# Mutating a minibinder against a putative actinomycete deaminase

The target was a putative riboflavin/cytosine deaminase from Actinomycetes, possibly one domain of a larger protein. Its site consisted mostly of loops, bordered by helix and strand, with hydrophobic patches among charged side chains.

Target sequence: MTSAGSPSPGGPPPGPDRDRYWLARAVELGRRCPPSSTAYSVGALIVAADGTPLAEGYSRAEEPHDHAEEVALRRLAARLDASAAGGDPGGGVDSGGGGDPGVGVDPAGATVYSSLEPCSARASRPWTCTELILAAGIGRVVFAWREPSLFVDCDGAERLAAAGVEVVEIPALAADVRAVNSHLPLG

Starting binder sequence: VKTEYEKLLEEFRRYAEKNPKARRDFEYAKRIAEELDDEAERRAYVSLYVDFARRAEAGLPPIDR

The predicted pose of the binder on its target:
Amino acid sequence: MTSAGSPSPGGPPPGPDRDRYWLARAVELGRRCPPSSTAYSVGALIVAADGTPLAEGYSRAEEPHDHAEEVALRRLAARLDASAAGGDPGGGVDSGGGGDPGVGVDPAGATVYSSLEPCSARASRPWTCTELILAAGIGRVVFAWREPSLFVDCDGAERLAAAGVEVVEIPALAADVRAVNSHLPLG
Amino acid sequence: VKTEYEKLLEEFRRYAEKNPKARRDFEYAKRIAEELDDEAERRAYVSLYVDFARRAEAGLPPIDR
């Protein structure tokens, strides 16, 4: 097998496999995390309804306690603020991000892809990632693995769904999450 | 002859029988794994839960976010 289904330049497959494509890329972003012997390495992507990637984040990307979803949402907000402040059709954002900056983006149509279920309990900062996703108006969340409640009670998926967010788990990618986090002695 | 998935699921079931806090985790893990068609994917998914059970039995602290 040299190139089964020859790769198409620049894009995910159409249709129902789009979520698996983007989630796999989100999980791989976890390999960029600064090393840690005690913390998960998580990746996150935010993708517009039309498939345009909008922002990415990963654990500890900018600050030691950063969560991936938080970083991605912070970057999205900065992008949207820059677009609004410009007002100018050619305003200030590098087109290398795969589409026009912020123009026509409706958060309710956007998807957050994350290695893990977004947290709903957090000591390090006043807002959980579940709360940040809701505050941003994101309509859809896709994740690969939900941490067992053995140590921490987390109900992020339930809270998102109760607020009307479409929540999808793709458990086939849990093995990739494990591989990215092989540095941790899980058991 | 049980598959490796079935062996791992049985191991976690036994843990959950002894530890009521893990019972919801067992029901969740079994339900999600049954949606996977590939035995290797089922095995990989459930192995994460078994690893966490073993971690808890070893007295190790939670993994940080």

All structures and binding outcomes here came from computation, not experiment. Every mutation was in the 65-residue binder, and each trial was built on and compared with the best design so far.

## Trial 1: L48P and F52N

L48P with F52N was predicted to bind worse. In helix 3, L48 had lain against target W145, A174 and R178, while proline reached only W145. F52 had spanned target W145, E147, P148, F151 and L186, while asparagine kept only P148. Lost hydrophobic coverage or helix strain from proline may have hurt, but neither mutation could be blamed individually.

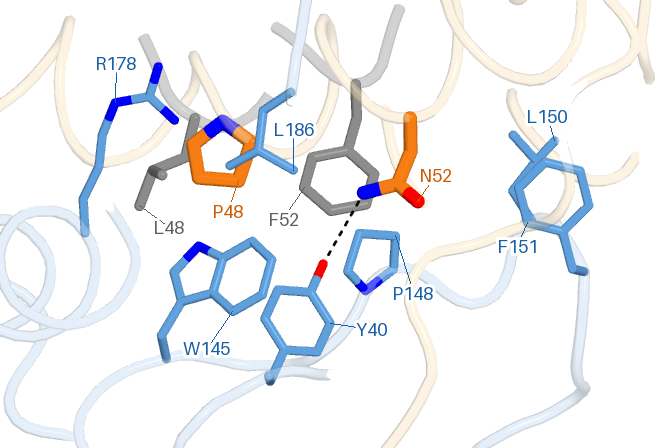
L48P and F52N near target W145, P148, F151 and R178, with old side chains gray, new ones orange and target residues blue. Here and below, any dashes link polar atoms that lie close in one sampled model; a bond that most other predictions lack is treated as absent in the text.

## Trial 2: A53K

A53K left predicted binding about the same. Both side chains only grazed target L150 from helix 3, so the added charge apparently found no partner.

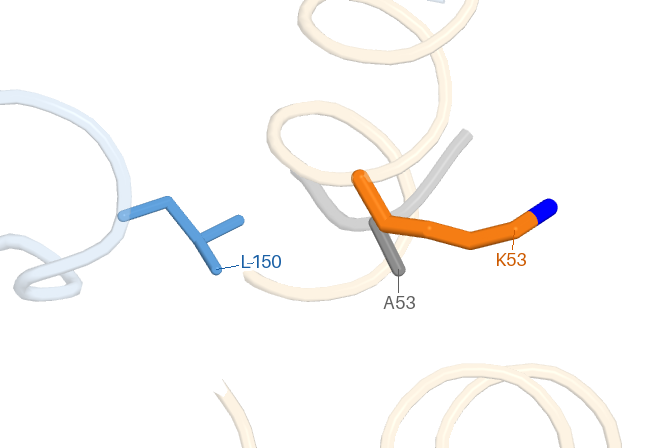
A53K beside target L150.

## Trial 3: L36A

L36A came out behind in the prediction. This loop leucine had rested on target P171 and A172, whereas alanine made no lasting contact. It was probably too short to cover that nonpolar patch.

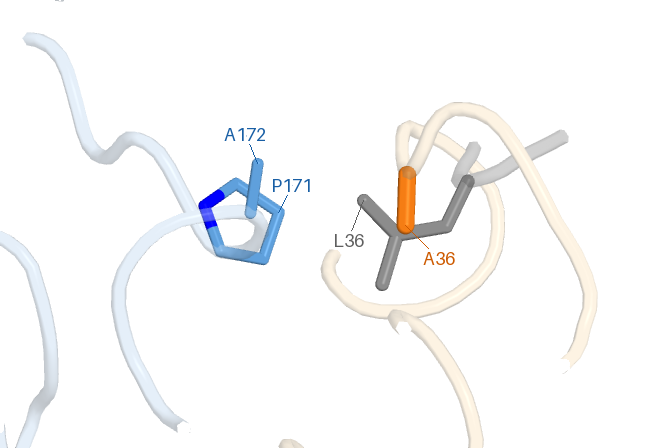
L36A with target P171 and A172.

## Trial 4: D51H

D51H gave a poorer predicted binder. The helix 3 aspartate had formed a salt bridge with target R178 and touched L186. Histidine instead met target P185 and hydrogen-bonded to its backbone, while neighboring binder residues lost contacts. The new bond seemed a poor substitute for the charge pair.

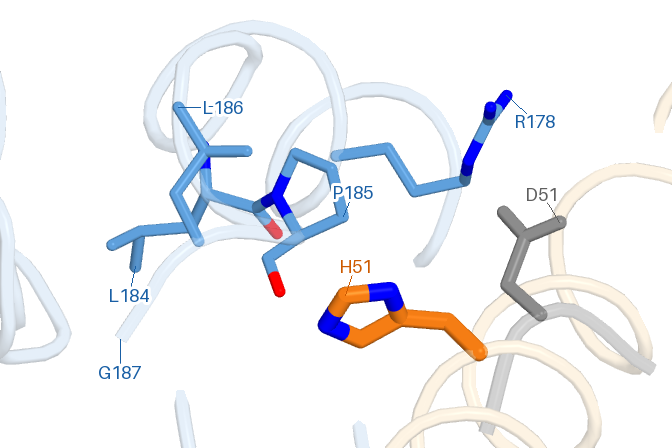
D51H among target R178, P185 and L186.

## Trial 5: R54Q

R54Q made little difference to the prediction. Arginine and glutamine both leaned on target G187 from helix 3, suggesting that this contact needed no charge.

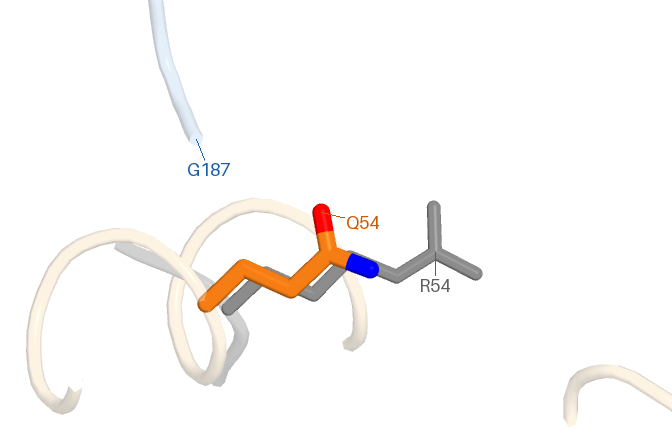
R54Q next to target G187.

## Trial 6: L36W and F52V

L36W with F52V came out about level in the prediction. Tryptophan preserved leucine's contacts with target P171 and A172. Valine held target P148 and F151 but gave up W145, E147 and L186. Either both were tolerated or their effects offset each other. The starting design remained the best so far.

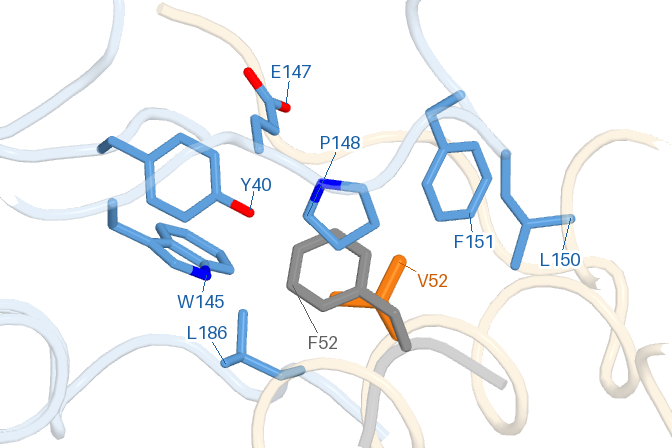
F52V with target W145, P148, F151 and L186.

## Trial 7: F12L

F12L was predicted to bind better and was carried forward. Neither side chain at this helix 1 position steadily touched the target. Elsewhere, binder K21 gained target S149 and L150, and binder A56 gained L150, while binder Y15 and E41 lost contacts. Repacking within the binder may have helped, though the contacts did not establish a cause.

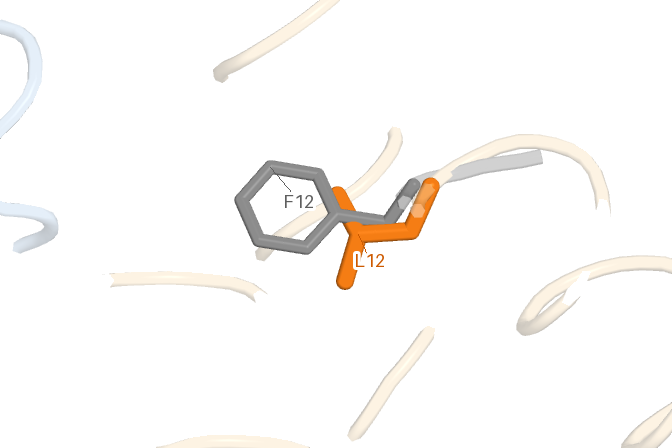
F12L, with no target residue close enough to draw.

## Trial 8: R24V and D51S

R24V with D51S fell far behind in the prediction. In helix 2, R24 had sat near the like charge of target R146, and valine made no stable contact. S51 traded the salt bridge to target R178 for a hydrogen bond to the L186 backbone. That loss echoed D51H, although valine, which suits helices poorly, may have contributed.

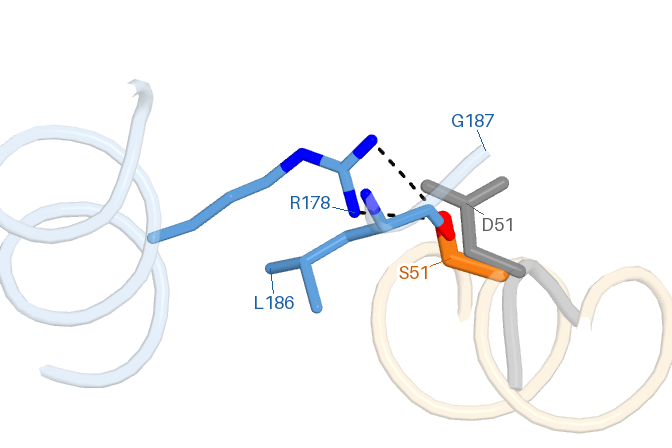
D51S near target R178, L186 and G187.

## Trial 9: D25E and D51A

D25E with D51A was a poorer predicted binder. In helix 2, D25 had hydrogen-bonded to the target S149 side chain and the S149 and L150 backbones. The longer glutamate kept only the S149 backbone bond but added a salt bridge to target R146. A51 still touched target L186 but could not pair with R178. The gains apparently did not cover the combined losses.

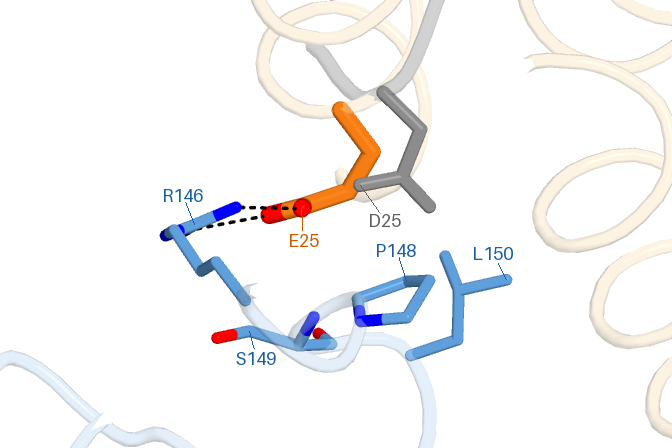
D25E beside target R146, P148, S149 and L150.

## Trial 10: R13E

R13E left the prediction essentially unchanged. Neither residue engaged the target from helix 1, which probably explained why reversing the charge mattered so little.

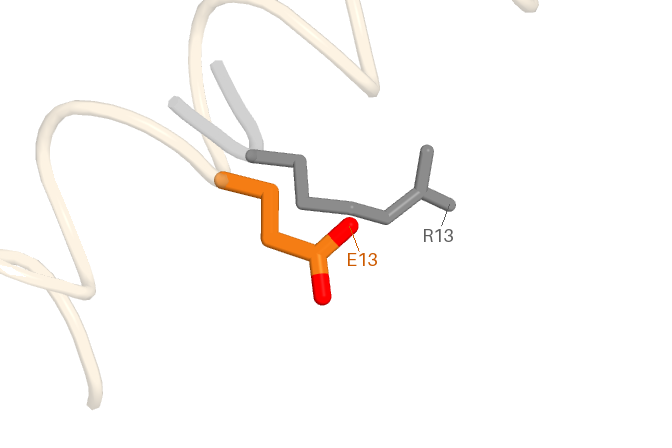
R13E, with no target residue in drawing range.

## Trial 11: R24A

R24A was predicted to bind about as well as the best design so far. Alanine removed the positive charge near target R146 and merely brushed S149. Arginine thus seemed dispensable here, which pointed toward D51S, or valine specifically, in trial 8.

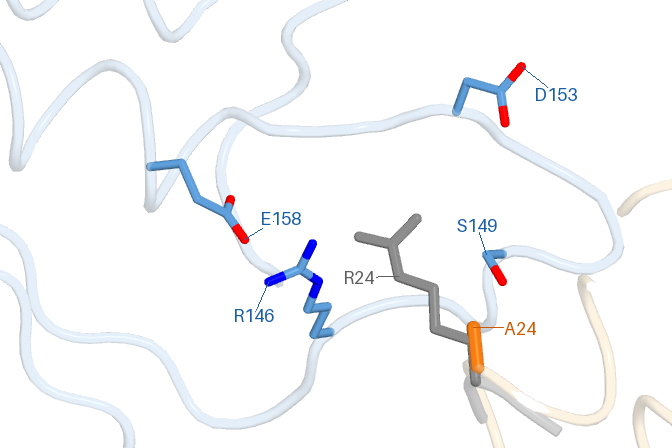
R24A with target R146, S149, D153 and E158.

## Trial 12: Y28R and R54Q

Y28R with R54Q was predicted to bind worse. Y28, in helix 2, had lain against target R146 and hydrogen-bonded to E169. Arginine formed a salt bridge with E169 but put positive charge beside R146. Q54 lost its contact with target G187. Because R54Q alone had been neutral earlier, Y28R was the likelier cause, perhaps through charge repulsion.

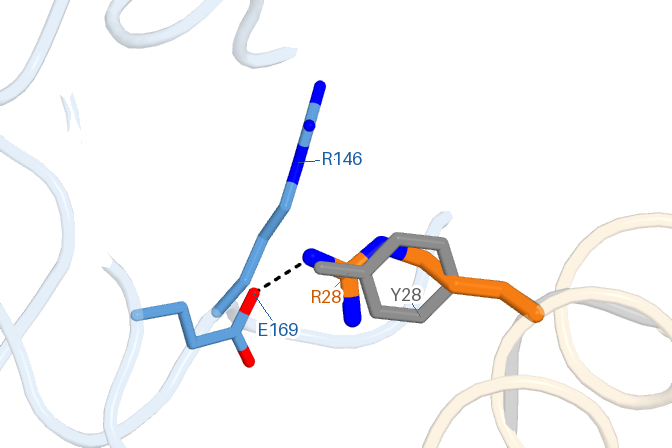
Y28R with target R146 and E169.

## Trial 13: E35Q and F52P

E35Q with F52P came out ahead in the prediction, and both joined F12L in the best design so far. Position 35, in helix 2, had no steady target contact before or after. F52 had touched target Y40, W145, P148, F151 and L186, while proline kept only P148. Binder Y15, E41 and A44 gained contacts, and others lost some. Proline may have reseated helix 3, but the contacts did not explain the improvement, and neither mutation was tested alone.

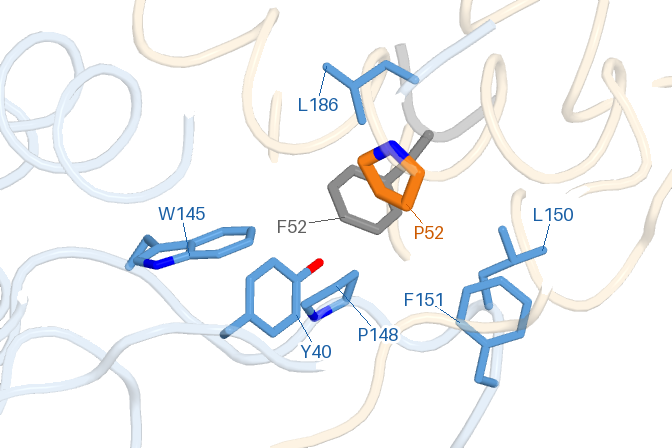
F52P among target Y40, W145, P148, F151 and L186.

## Trial 14: Y45N

Y45N was predicted to bind far worse. From helix 3, tyrosine had hydrogen-bonded to target E169 and covered P171 and A174. With asparagine, the binder could not be placed reliably, so its new contacts were unknown. The short amide probably lacked both the reach and the nonpolar surface.

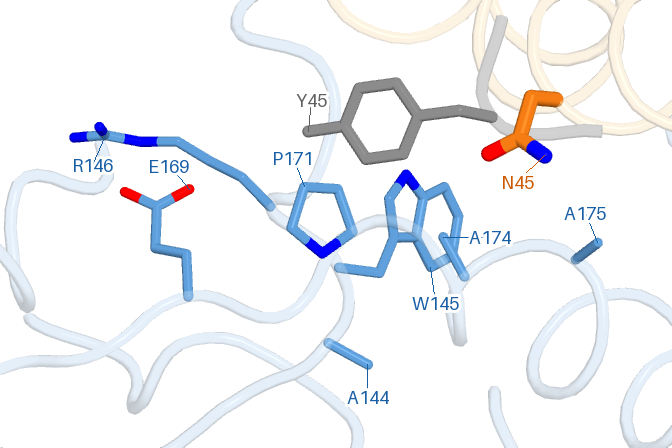
Y45N near target W145, E169, P171 and A174.

## Trial 15: D25E and Y28R

D25E with Y28R made a much poorer predicted binder. E25 kept its hydrogen bonds to target S149 but lost the one to the L150 backbone. R28 again replaced tyrosine's hydrogen bond to target E169 with a salt bridge, while crowding the like-charged R146. Both mutations had appeared in unfavorable pairs before, though neither was isolated.

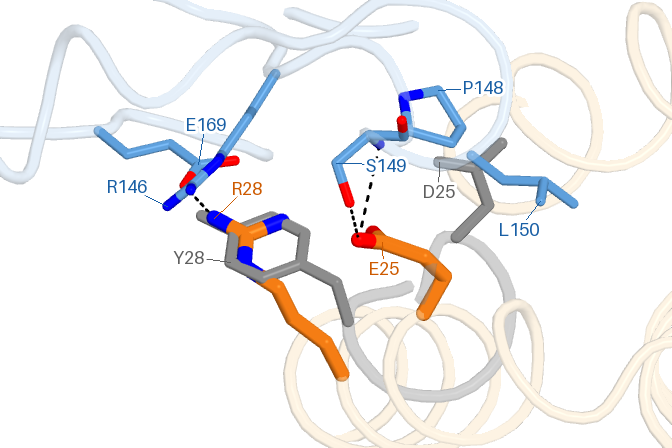
D25E and Y28R with target R146, S149, L150 and E169.

## Trial 16: R24G and Y49Q

R24G with Y49Q came out far behind in the prediction. By then R24 touched target S149 and formed a salt bridge with D153, and glycine did neither. In helix 3, Q49 kept tyrosine's hydrogen bond to the target R146 backbone but lost its packing against W145 and P148. The missing ring, the missing charge pair or a helix loosened by glycine could each have contributed.

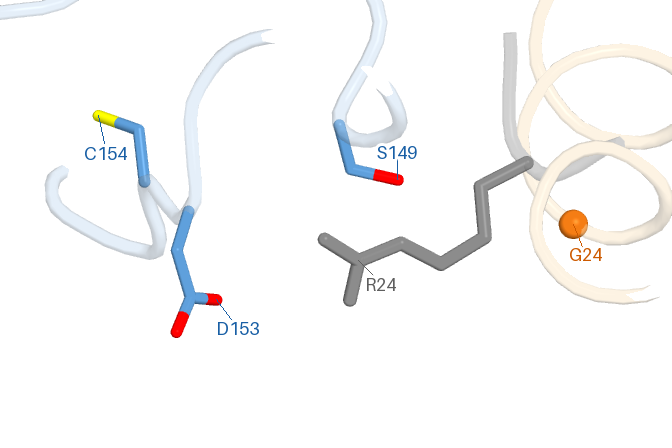
R24G near target S149, D153 and C154.

## Trial 17: N19F and I32M

N19F with I32M produced no clear change in predicted binding. The loop residue N19 had skimmed target L150, and phenylalanine settled against it, while binder Y15 lost that contact. In helix 2, M32 kept isoleucine's contact with target P171 and added E169. The packing may simply have been redistributed.

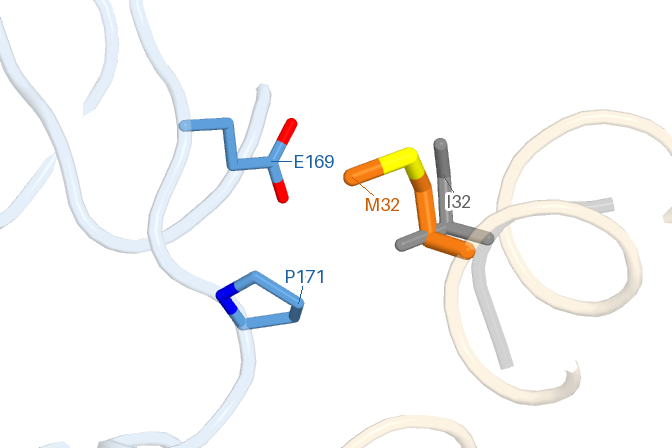
I32M beside target E169 and P171.

## Trial 18: R55Q

R55Q finished about even in the prediction. From helix 3, arginine had hydrogen-bonded to the target S37 and P185 backbones and lain against L186. Glutamine only brushed P185 and L186, so those bonds apparently added little.

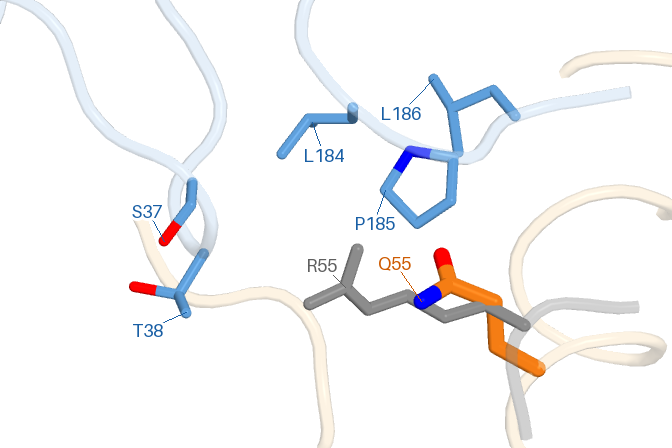
R55Q with target S37, P185 and L186.

## The resulting design

The best design overall carried F12L, E35Q and F52P. It was predicted to bind far better than the start, with a confidently modelled interface.

Final binder sequence: VKTEYEKLLEELRRYAEKNPKARRDFEYAKRIAEQLDDEAERRAYVSLYVDPARRAEAGLPPIDR

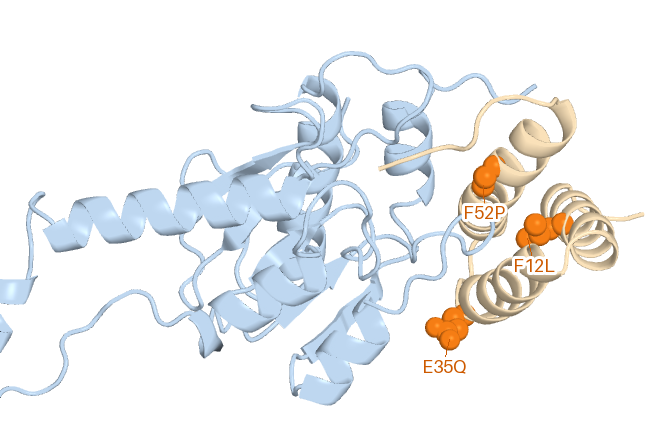
The final complex, with the target pale blue, the binder pale orange and side chains that differ from the start as orange spheres.

## What this target wants from a binder

The predictions favored tyrosine at binder position 45, spanning target E169, P171 and A174, aspartate at 51 facing target R178, and a sizable hydrophobic residue at 36 over target P171 and A172. Single mutations supported each of these.

Paired mutations suggested, less firmly, keeping the short D25 against the target S149–L150 backbone, the uncharged Y28 between target R146 and E169, and L48 and Y49 against target W145. Binder I63, D64 and R65 also contacted the target, around T38–Y40 and E69, but were never varied.

Position 52 did not need an aromatic ring, and the best design combined proline there with L12 and Q35, both away from direct contact. Binder positions 13, 53, 54 and 55 tolerated the substitutions tried. The predictions argued against shrinking binder residues 36 or 45, removing the acid at 51, or placing arginine at 28, where a new salt bridge came with a like charge next door.